How does a binder hold on to a surface that is oily in the middle and charged around the edge? This site on ribonuclease VapC from Acidobacteriota sets exposed phenylalanines and alanines beside acidic side chains and an arginine, mostly on helices. A partner has to cover the hydrocarbon without stranding the charges.

The target: MSVGRKPSVSSPVVLDTSAIVALLDEEPGADLVRSVIFNAAISAVTLAEAYSILSKRGQDGIAALSEIRFAIEHVIPFTEDQAETAGALRGPTKHAGLSLGDRACIALAIALGVELYTADRIWATLNLPCTIKLIR

The starting binder, a nanobody: EVQLQESGGGLVQAGGSLRLSCAASGRTSSIFLMGWFRQAPGKEREFVAEIFLSSGRTYYADSVKGRFTISRDNAKNTVYLQMNSLKPEDTAVYYCAALNRDGTRIVYWGQGTQVTVSS

Structure prediction before any mutation:
Amino acid sequence: MSVGRKPSVSSPVVLDTSAIVALLDEEPGADLVRSVIFNAAISAVTLAEAYSILSKRGQDGIAALSEIRFAIEHVIPFTEDQAETAGALRGPTKHAGLSLGDRACIALAIALGVELYTADRIWATLNLPCTIKLIR
Amino acid sequence: EVQLQESGGGLVQAGGSLRLSCAASGRTSSIFLMGWFRQAPGKEREFVAEIFLSSGRTYYADSVKGRFTISRDNAKNTVYLQMNSLKPEDTAVYYCAALNRDGTRIVYWGQGTQVTVSS
């Protein structure tokens, strides 16, 4: 067993697609994401969205995302329990237009009991059952 | 196991320069990312700069862009942080970090080196 002997932060954080894009595009907030990326988790659905966005941009974008993916501590599968949570979130978030991918990301943060980092300010207005941290 | 040793910290006047070094030893062949973070008293540790060792791709915090440069010497398993035009706000303990890539992700941290920028 190989353990990272250096202290981890006390709780991981979840990043959404907009936080990943902020890294790739060096948008405001990218520094905060890089400060926590070694202790970050993302949903496999978030990773799929990020690759989908960058497949339209060509090989350099995909290579940059691959490097970021290896810096991220965990990519978490989308599970049946998370699917139930994501489904239940549709009603409370319908007026804000959150996609299934957005709700999968939120479901992960709820399941882990951790903060969700996003650039999307409307998420902070939704009374979600997880703490929203705006990266900008 | 990887060990990181920072050096090059010290006291410098505002406008001055310092060069930090981070030497990696031990099982270094799988290190794919090295970087610098800093922590001032009463503040959270924050990102400063990083370099991906295979691609050479670098990233910098906005607060240091144009003033700091990260570089590497693969023969010595060492990364450097050249810090120019230093400001009192750069005062912090600077930590080197390394991330390996061998299936189990381990983040290694150095012990830190103090940088103090006086007015």
């Amino acid at each position: 067993m190989s353990v990272g002997r250096k202290p981890s932060v006390s709780s991981p954080v979840v990043l959404d697609t907009s936080a990943i894009v902020a890294l790739l595009d060096e948008e405001p907030g990218a520094d905060l994401v890089r400060s926590v990326i070694f202790n970050a988790a993302i949903s496999a659905v978030t990773l799929a969205e990020a690759y989908s966005i960058l497949s339209k941009r060509g090989q350099d974008g995909i290579a940059a995302l691959s490097e970021i993916r290896f810096a991220i501590e965990h990519v978490i599968p989308f599970t049946e329990d998370q699917a139930e949570t994501a489904g239940a979130l549709r009603g409370p978030t319908k007026h804000a237009g959150l996609s299934l991918g957005d709700r999968a990301c939120i479901a992960l943060a709820i399941a882990l009991g951790v903060e969700l980092y996003t650039a999307d300010r409307i998420w902070a207005t939704l009374n979600l059952p997880c703490t929203i941290k705006l990266i900008r | 196991e990887v060990q990181l040793q920072e050096s090059g910290g010290g006291l410098v006047q505002a406008g001055g320069s310092l060069r930090l070094s981070c030497a990696a030893s031990g099982r270094t062949s799988s290190i794919f990312l090295m970087g610098w973070f800093r922590q001032a008293p009463g503040k959270e540790r924050e990102f400063v700069a990083e370099i991906f060792l295979s691609s050479g791709r670098t990233y910098y915090a906005d607060s240091v862009k144009g003033r700091f440069t990260i570089s590497r010497d693969n023969a010595k398993n060492t990364v450097y942080l050249q810090m120019n035009s230093l400001k009192p706000e750069d005062t912090a303990v600077y930590y080197c970090a390394a991330l390996n890539r061998d299936g189990t992700r381990i983040v290694y941290w150095g012990q830190g080196t103090q940088v103090t920028v006086s007015s």

Residues are numbered sequentially along each chain, not by an antibody scheme. All structures and effects here come from comparing computed models, and none is measured. Each variant is built on the current lead, initially the starting nanobody.

## Variant 1: CDR1

It seems that L33->I is inconsequential for predicted binding. The binder's leucine rests against target F38, and isoleucine keeps that contact while reaching target A71. The pose shifts, however, and framework W109 loses F38. Gains and losses may cancel, and the lead stays.

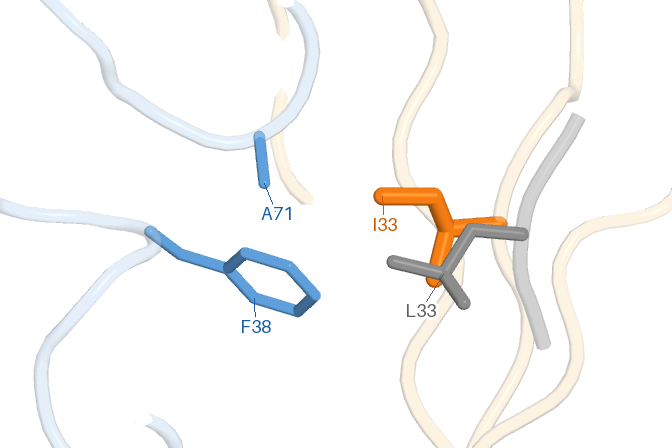
L33->I beside target F38 and A71, with the old side chain gray, the new one orange and target residues blue. Each close-up shows one of several predicted models, with close polar atoms joined by dashes; the description keeps to bonds found in a majority of the models.

## Variant 2: CDR2

Y59->E hurts predicted binding badly. The binder's tyrosine lies across target E26 and R34, whereas the glutamate variant has no reliable docked structure. Trading a broad ring for a negative charge near E26 plausibly costs this lead useful packing.

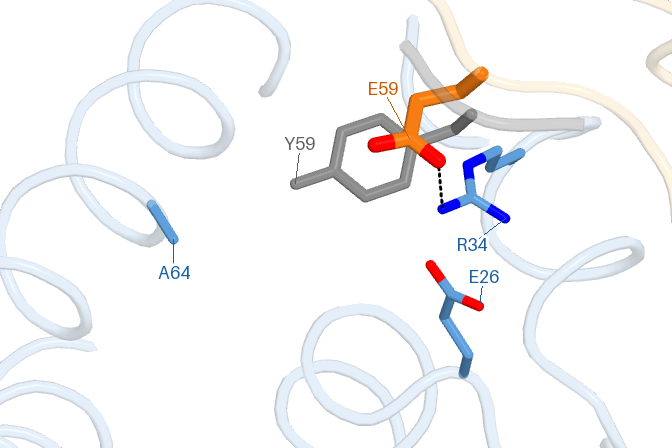
Y59->E with target E26, R34 and A64.

## Variant 3: CDR3

I106->M is expected to leave the binder about as able to bind. Isoleucine touches G4 near the target's N terminus, while methionine finds no lasting partner. That contact appears dispensable, and the lead is unchanged.

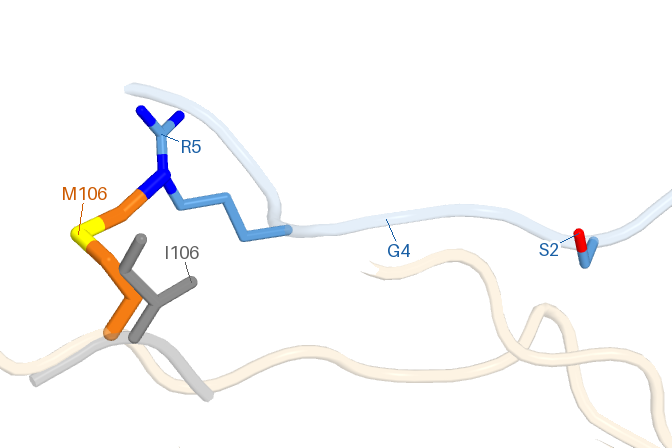
I106->M with target S2, G4 and R5.

## Variant 4: CDR2 and CDR3

For S55->D with L99->G, the prediction is a large loss of affinity. In the lead, S55 hydrogen bonds to target E67 and L99 sits against target A71. Aspartate would put like charges together, and glycine removes a hydrophobic side chain. Either could explain why no convincing complex emerges.

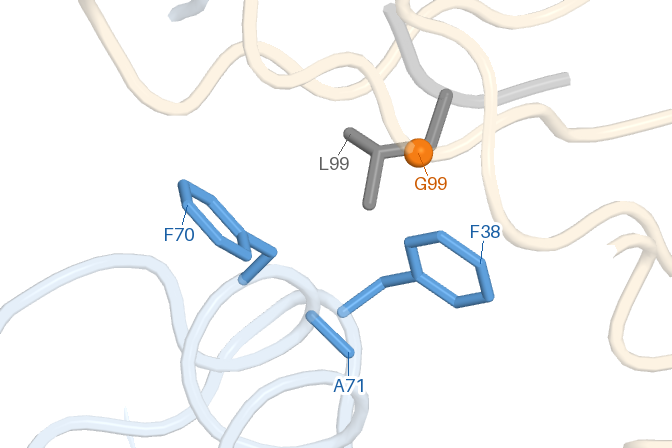
L99->G with target F38, F70 and A71.

## Variant 5: CDR2 and CDR3

Combining Y59->V, L99->T and T104->N gives a steep loss in modelled binding, with no dependable pose. The binder's T104 has no stable contact to lose. Suspicion falls more naturally on the shorter side chains at 59, facing target E26 and R34, and 99, facing target A71, though neither is tested alone.

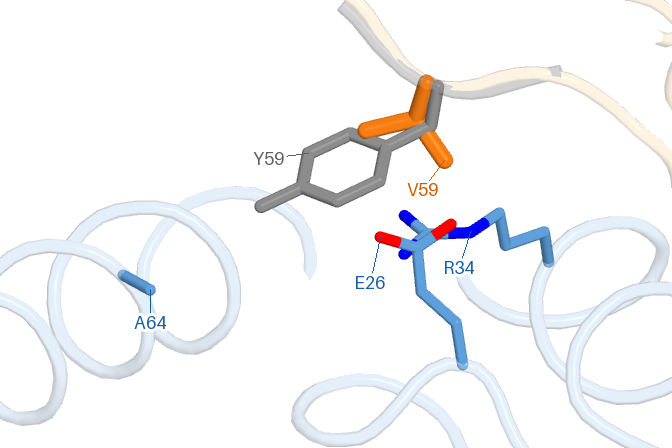
Y59->V overlaid on the lead's pose, with target E26, R34 and A64.

## Variant 6: CDR2 and CDR3

Together, S55->A, Y59->R and L99->V appear strongly unfavorable to predicted binding. Alanine cannot hydrogen bond to target E67, and valine has less reach toward target A71. The new arginine could pair with target E26 but would also neighbor target R34. The docking is too uncertain to separate these effects.

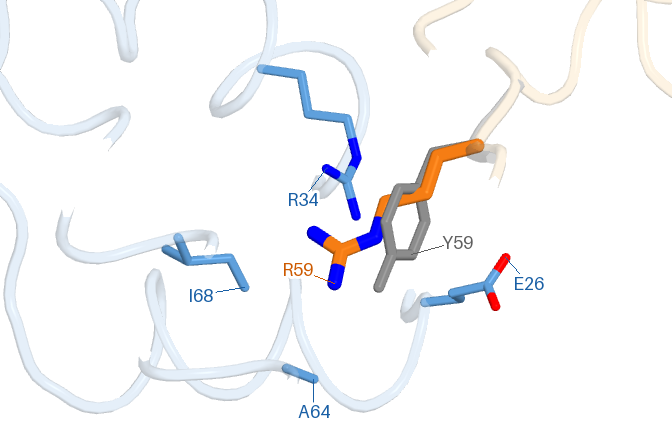
Y59->R overlaid on the lead's pose, with target E26, R34, A64 and I68.

## Variant 7: CDR2 and CDR3

Pairing Y59->S with R105->T sharply weakens computed binding. Besides the tyrosine's packing, this removes an arginine that hydrogen bonds to the backbone of target F70 and lies against target E73. The short replacements probably cannot span the same distances, and the model finds no trustworthy arrangement.

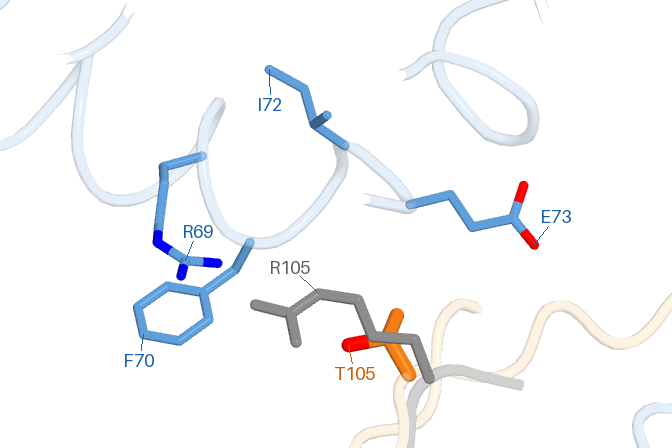
R105->T overlaid on the lead's pose, with target R69, F70, I72 and E73.

## Variant 8: CDR2 and CDR3

The variant carrying E50->D, L99->I and I106->N is predicted to be much less able to bind. Yet D50 keeps the salt bridge to target R34, and I99 touches target F38 as well as A71. N106 lets go of target G4, but so did methionine, at no evident cost. The contacts do not explain this drop.

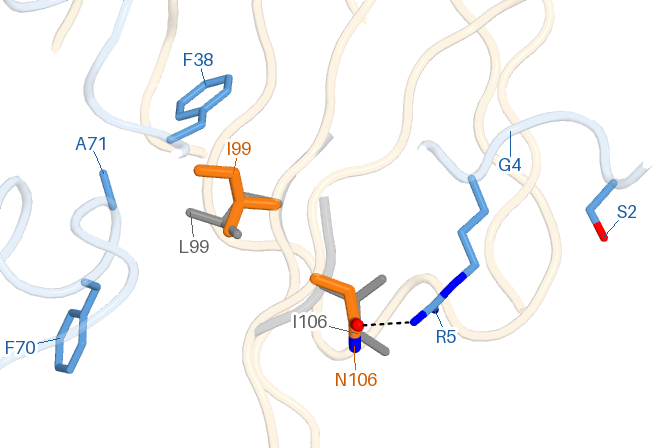
L99->I and I106->N with target S2, G4, R5, F38, F70 and A71.

## Variant 9: CDR2

R57->Y with Y59->Q brings a large predicted loss of affinity. The binder's R57 leans on target A64 and forms a salt bridge with target E67, which neutral tyrosine cannot reproduce. Losing that charge along with the ring at 59 may be why the complex is no longer placed with confidence.

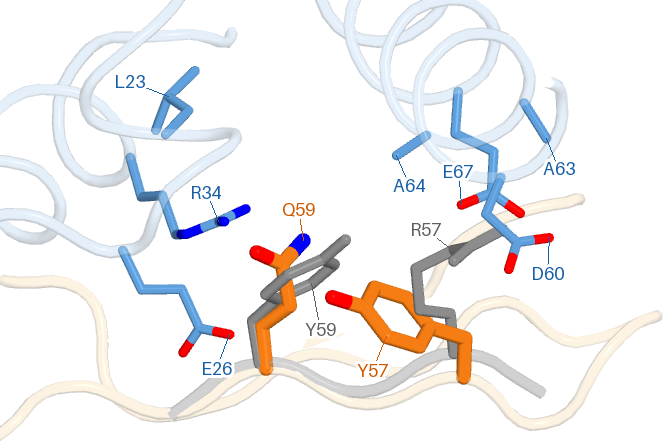
Y59->Q and R57->Y overlaid on the lead's pose, with target residues including E26, R34, A64 and E67.

## Variant 10: CDR2

With F52->L, modelled binding falls clearly below the current lead. Phenylalanine lies against target E67, which leucine only grazes. The pose shifts, breaking the hydrogen bond from binder S55 to E67 and the contact between binder L33 and target F38. New framework contacts with target P7 and S8 do not compensate, suggesting that a broad ring at 52 helps seat the binder.

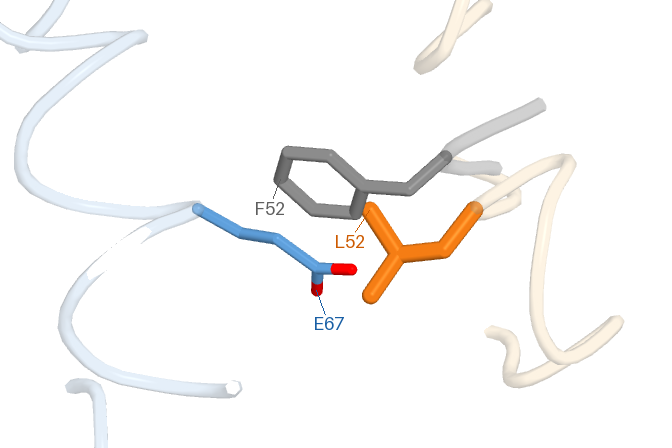
F52->L with target E67.

## Variant 11: CDR1

M34->I appears favorable to predicted binding and becomes the current lead. Neither side chain makes steady contact with the target, and binder R57 even loses its packing against target A64. Position 34 usually points into a nanobody's core, so better support for CDR1 is possible, but the contacts offer no explanation.

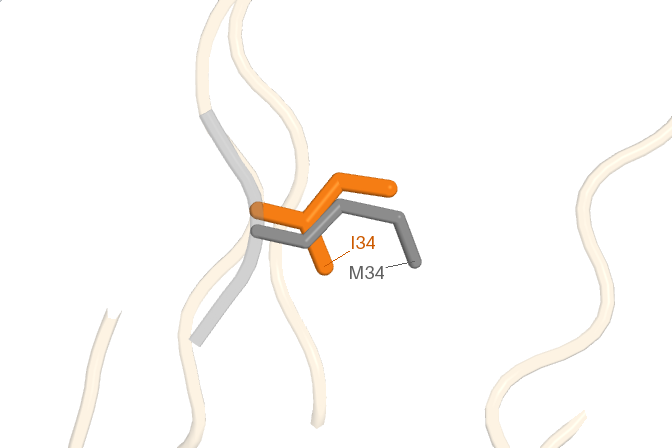
M34->I, with no target residue close enough to draw.

## Variant 12: CDR1, CDR2 and CDR3

L33->M, F52->W and R101->D together help predicted binding, and all are carried forward. M33 stays on target F38, while position 101 only brushes target F70 before and after. Tryptophan extends the reach of position 52 from target E67 to F70 and A71.

Elsewhere, binder Y59 gains a hydrogen bond to E67 and R105 one to the F70 backbone. Binder L99 trades F38 for F70, and F32 loses F70. The larger ring is an appealing explanation given the leucine result, but its contribution is not isolated.

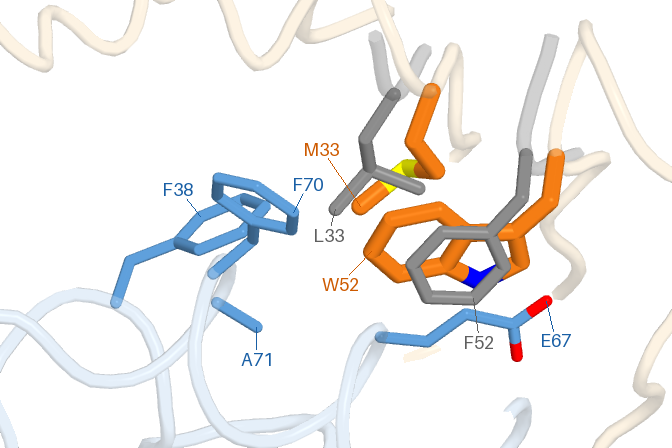
F52->W and L33->M with target F38, E67, F70 and A71.

## Variant 13: CDR1 and CDR3

F32->K with T104->G is expected to leave the binder better able to bind, making this the current lead. Lysine lies against target F70, presumably through its hydrocarbon stem, where phenylalanine had lost its hold. Glycine makes no steady contact but may let CDR3 settle differently.

Binder D101 and R105 now pack against F70, and L99 regains target F38. Meanwhile W52 leaves F70 and Y59 loses its hydrogen bond to target E67. Either mutation could drive the gain.

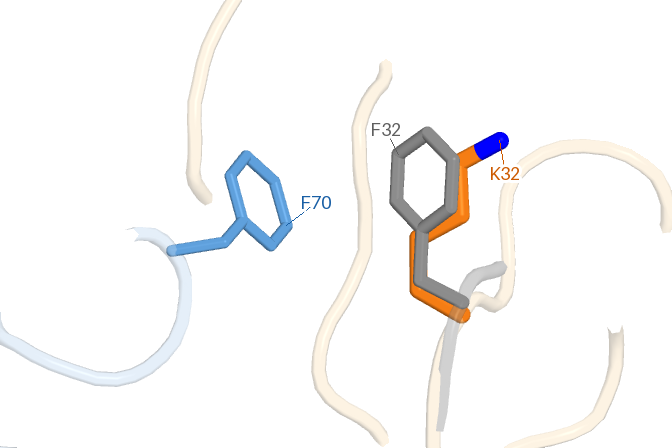
F32->K with target F70.

## Variant 14: CDR2

For S55->G, the prediction is essentially no change in affinity, so the lead stays. Glycine gives up serine's hydrogen bond to target E67, while binder Y59 forms one to the same glutamate. E67 may simply accept a different donor.

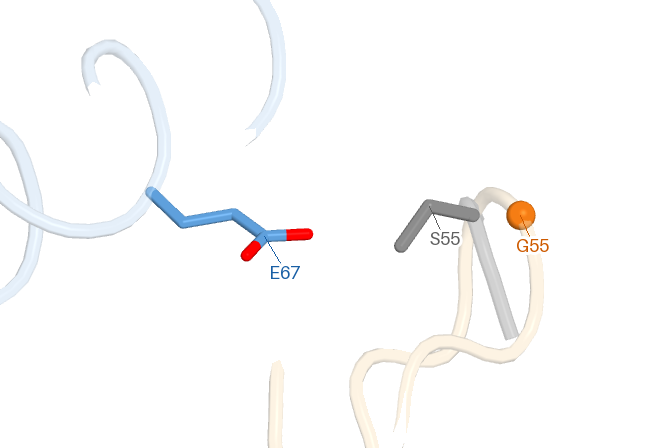
S55->G with target E67.

## Variant 15: CDR2 and CDR3

S55->T, L99->T and D101->S produce a large loss in modelled binding and no credible pose. In this lead, L99 spans target F38, F70 and A71, and D101 adjoins F70. Since the serine at 55 can be spared, a small polar residue at 99 is a likely cause, although the other mutations may contribute.

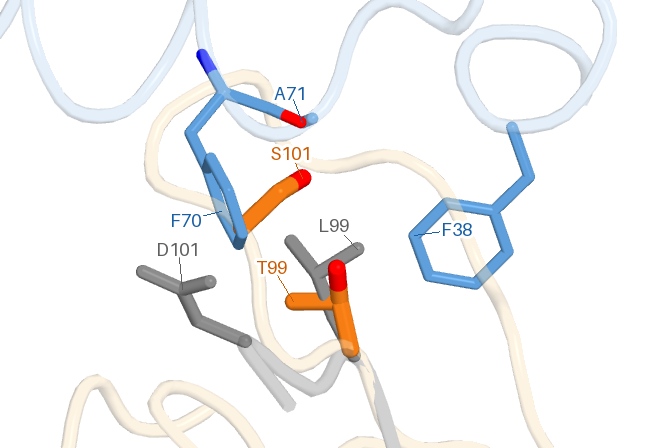
L99->T and D101->S overlaid on the lead's pose, with target F38, F70 and A71.

## Variant 16: CDR2

It seems that R57->K with Y59->T makes little difference to predicted binding, and the lead is retained. Lysine preserves the salt bridge to target E67 but leaves A64, and threonine keeps target R34 but leaves E26. Binder E50 loses its salt bridge to R34 and W52 loses target A71, while the framework picks up target P7 and S8. Tyrosine at 59 is therefore replaceable here, perhaps because this lead is better anchored elsewhere.

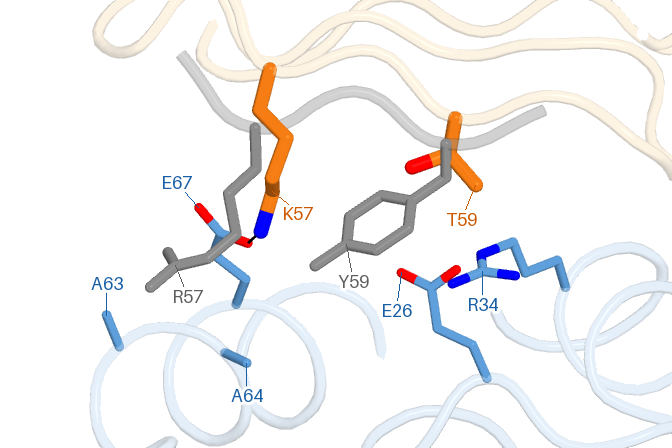
Y59->T and R57->K with target E26, R34, A63, A64 and E67.

## What this target wants

The best design is variant 13, which carries F32->K, L33->M, M34->I, F52->W, R101->D and T104->G. It has a confidently modelled interface and far better predicted binding than the start.

Its sequence: EVQLQESGGGLVQAGGSLRLSCAASGRTSSIKMIGWFRQAPGKEREFVAEIWLSSGRTYYADSVKGRFTISRDNAKNTVYLQMNSLKPEDTAVYYCAALNDDGGRIVYWGQGTQVTVSS

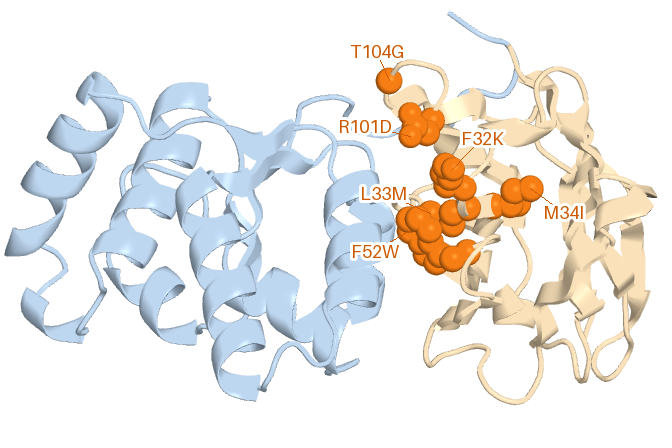
The final complex, with the target pale blue, the binder pale orange and side chains that differ from the start as orange spheres.

The predictions favor hydrophobic cover for target F38, F70 and A71. Binder L99 touches each of them, while M33, F37, V107 and W109 surround F38 and K32 and D101 flank F70. A large aromatic suits binder position 52, against target E67 and A71. Isoleucine at 34 helps without touching the target.

Around that center, the models favor complementary polar groups: a positive residue at binder 57 for target E67, and R105 for the target backbone around F70. Binder E50 and Y59 meet target R34, though one variant does without that salt bridge and ring at little predicted cost. Framework F47 lies against target R34 and S35. Binder positions 55 and 106 show some latitude.

The changes to avoid are shrinking the ring at 52 and putting glutamate at 59. Replacing L99 also warrants caution, since every variant that does so is predicted to be far worse, though always alongside other mutations.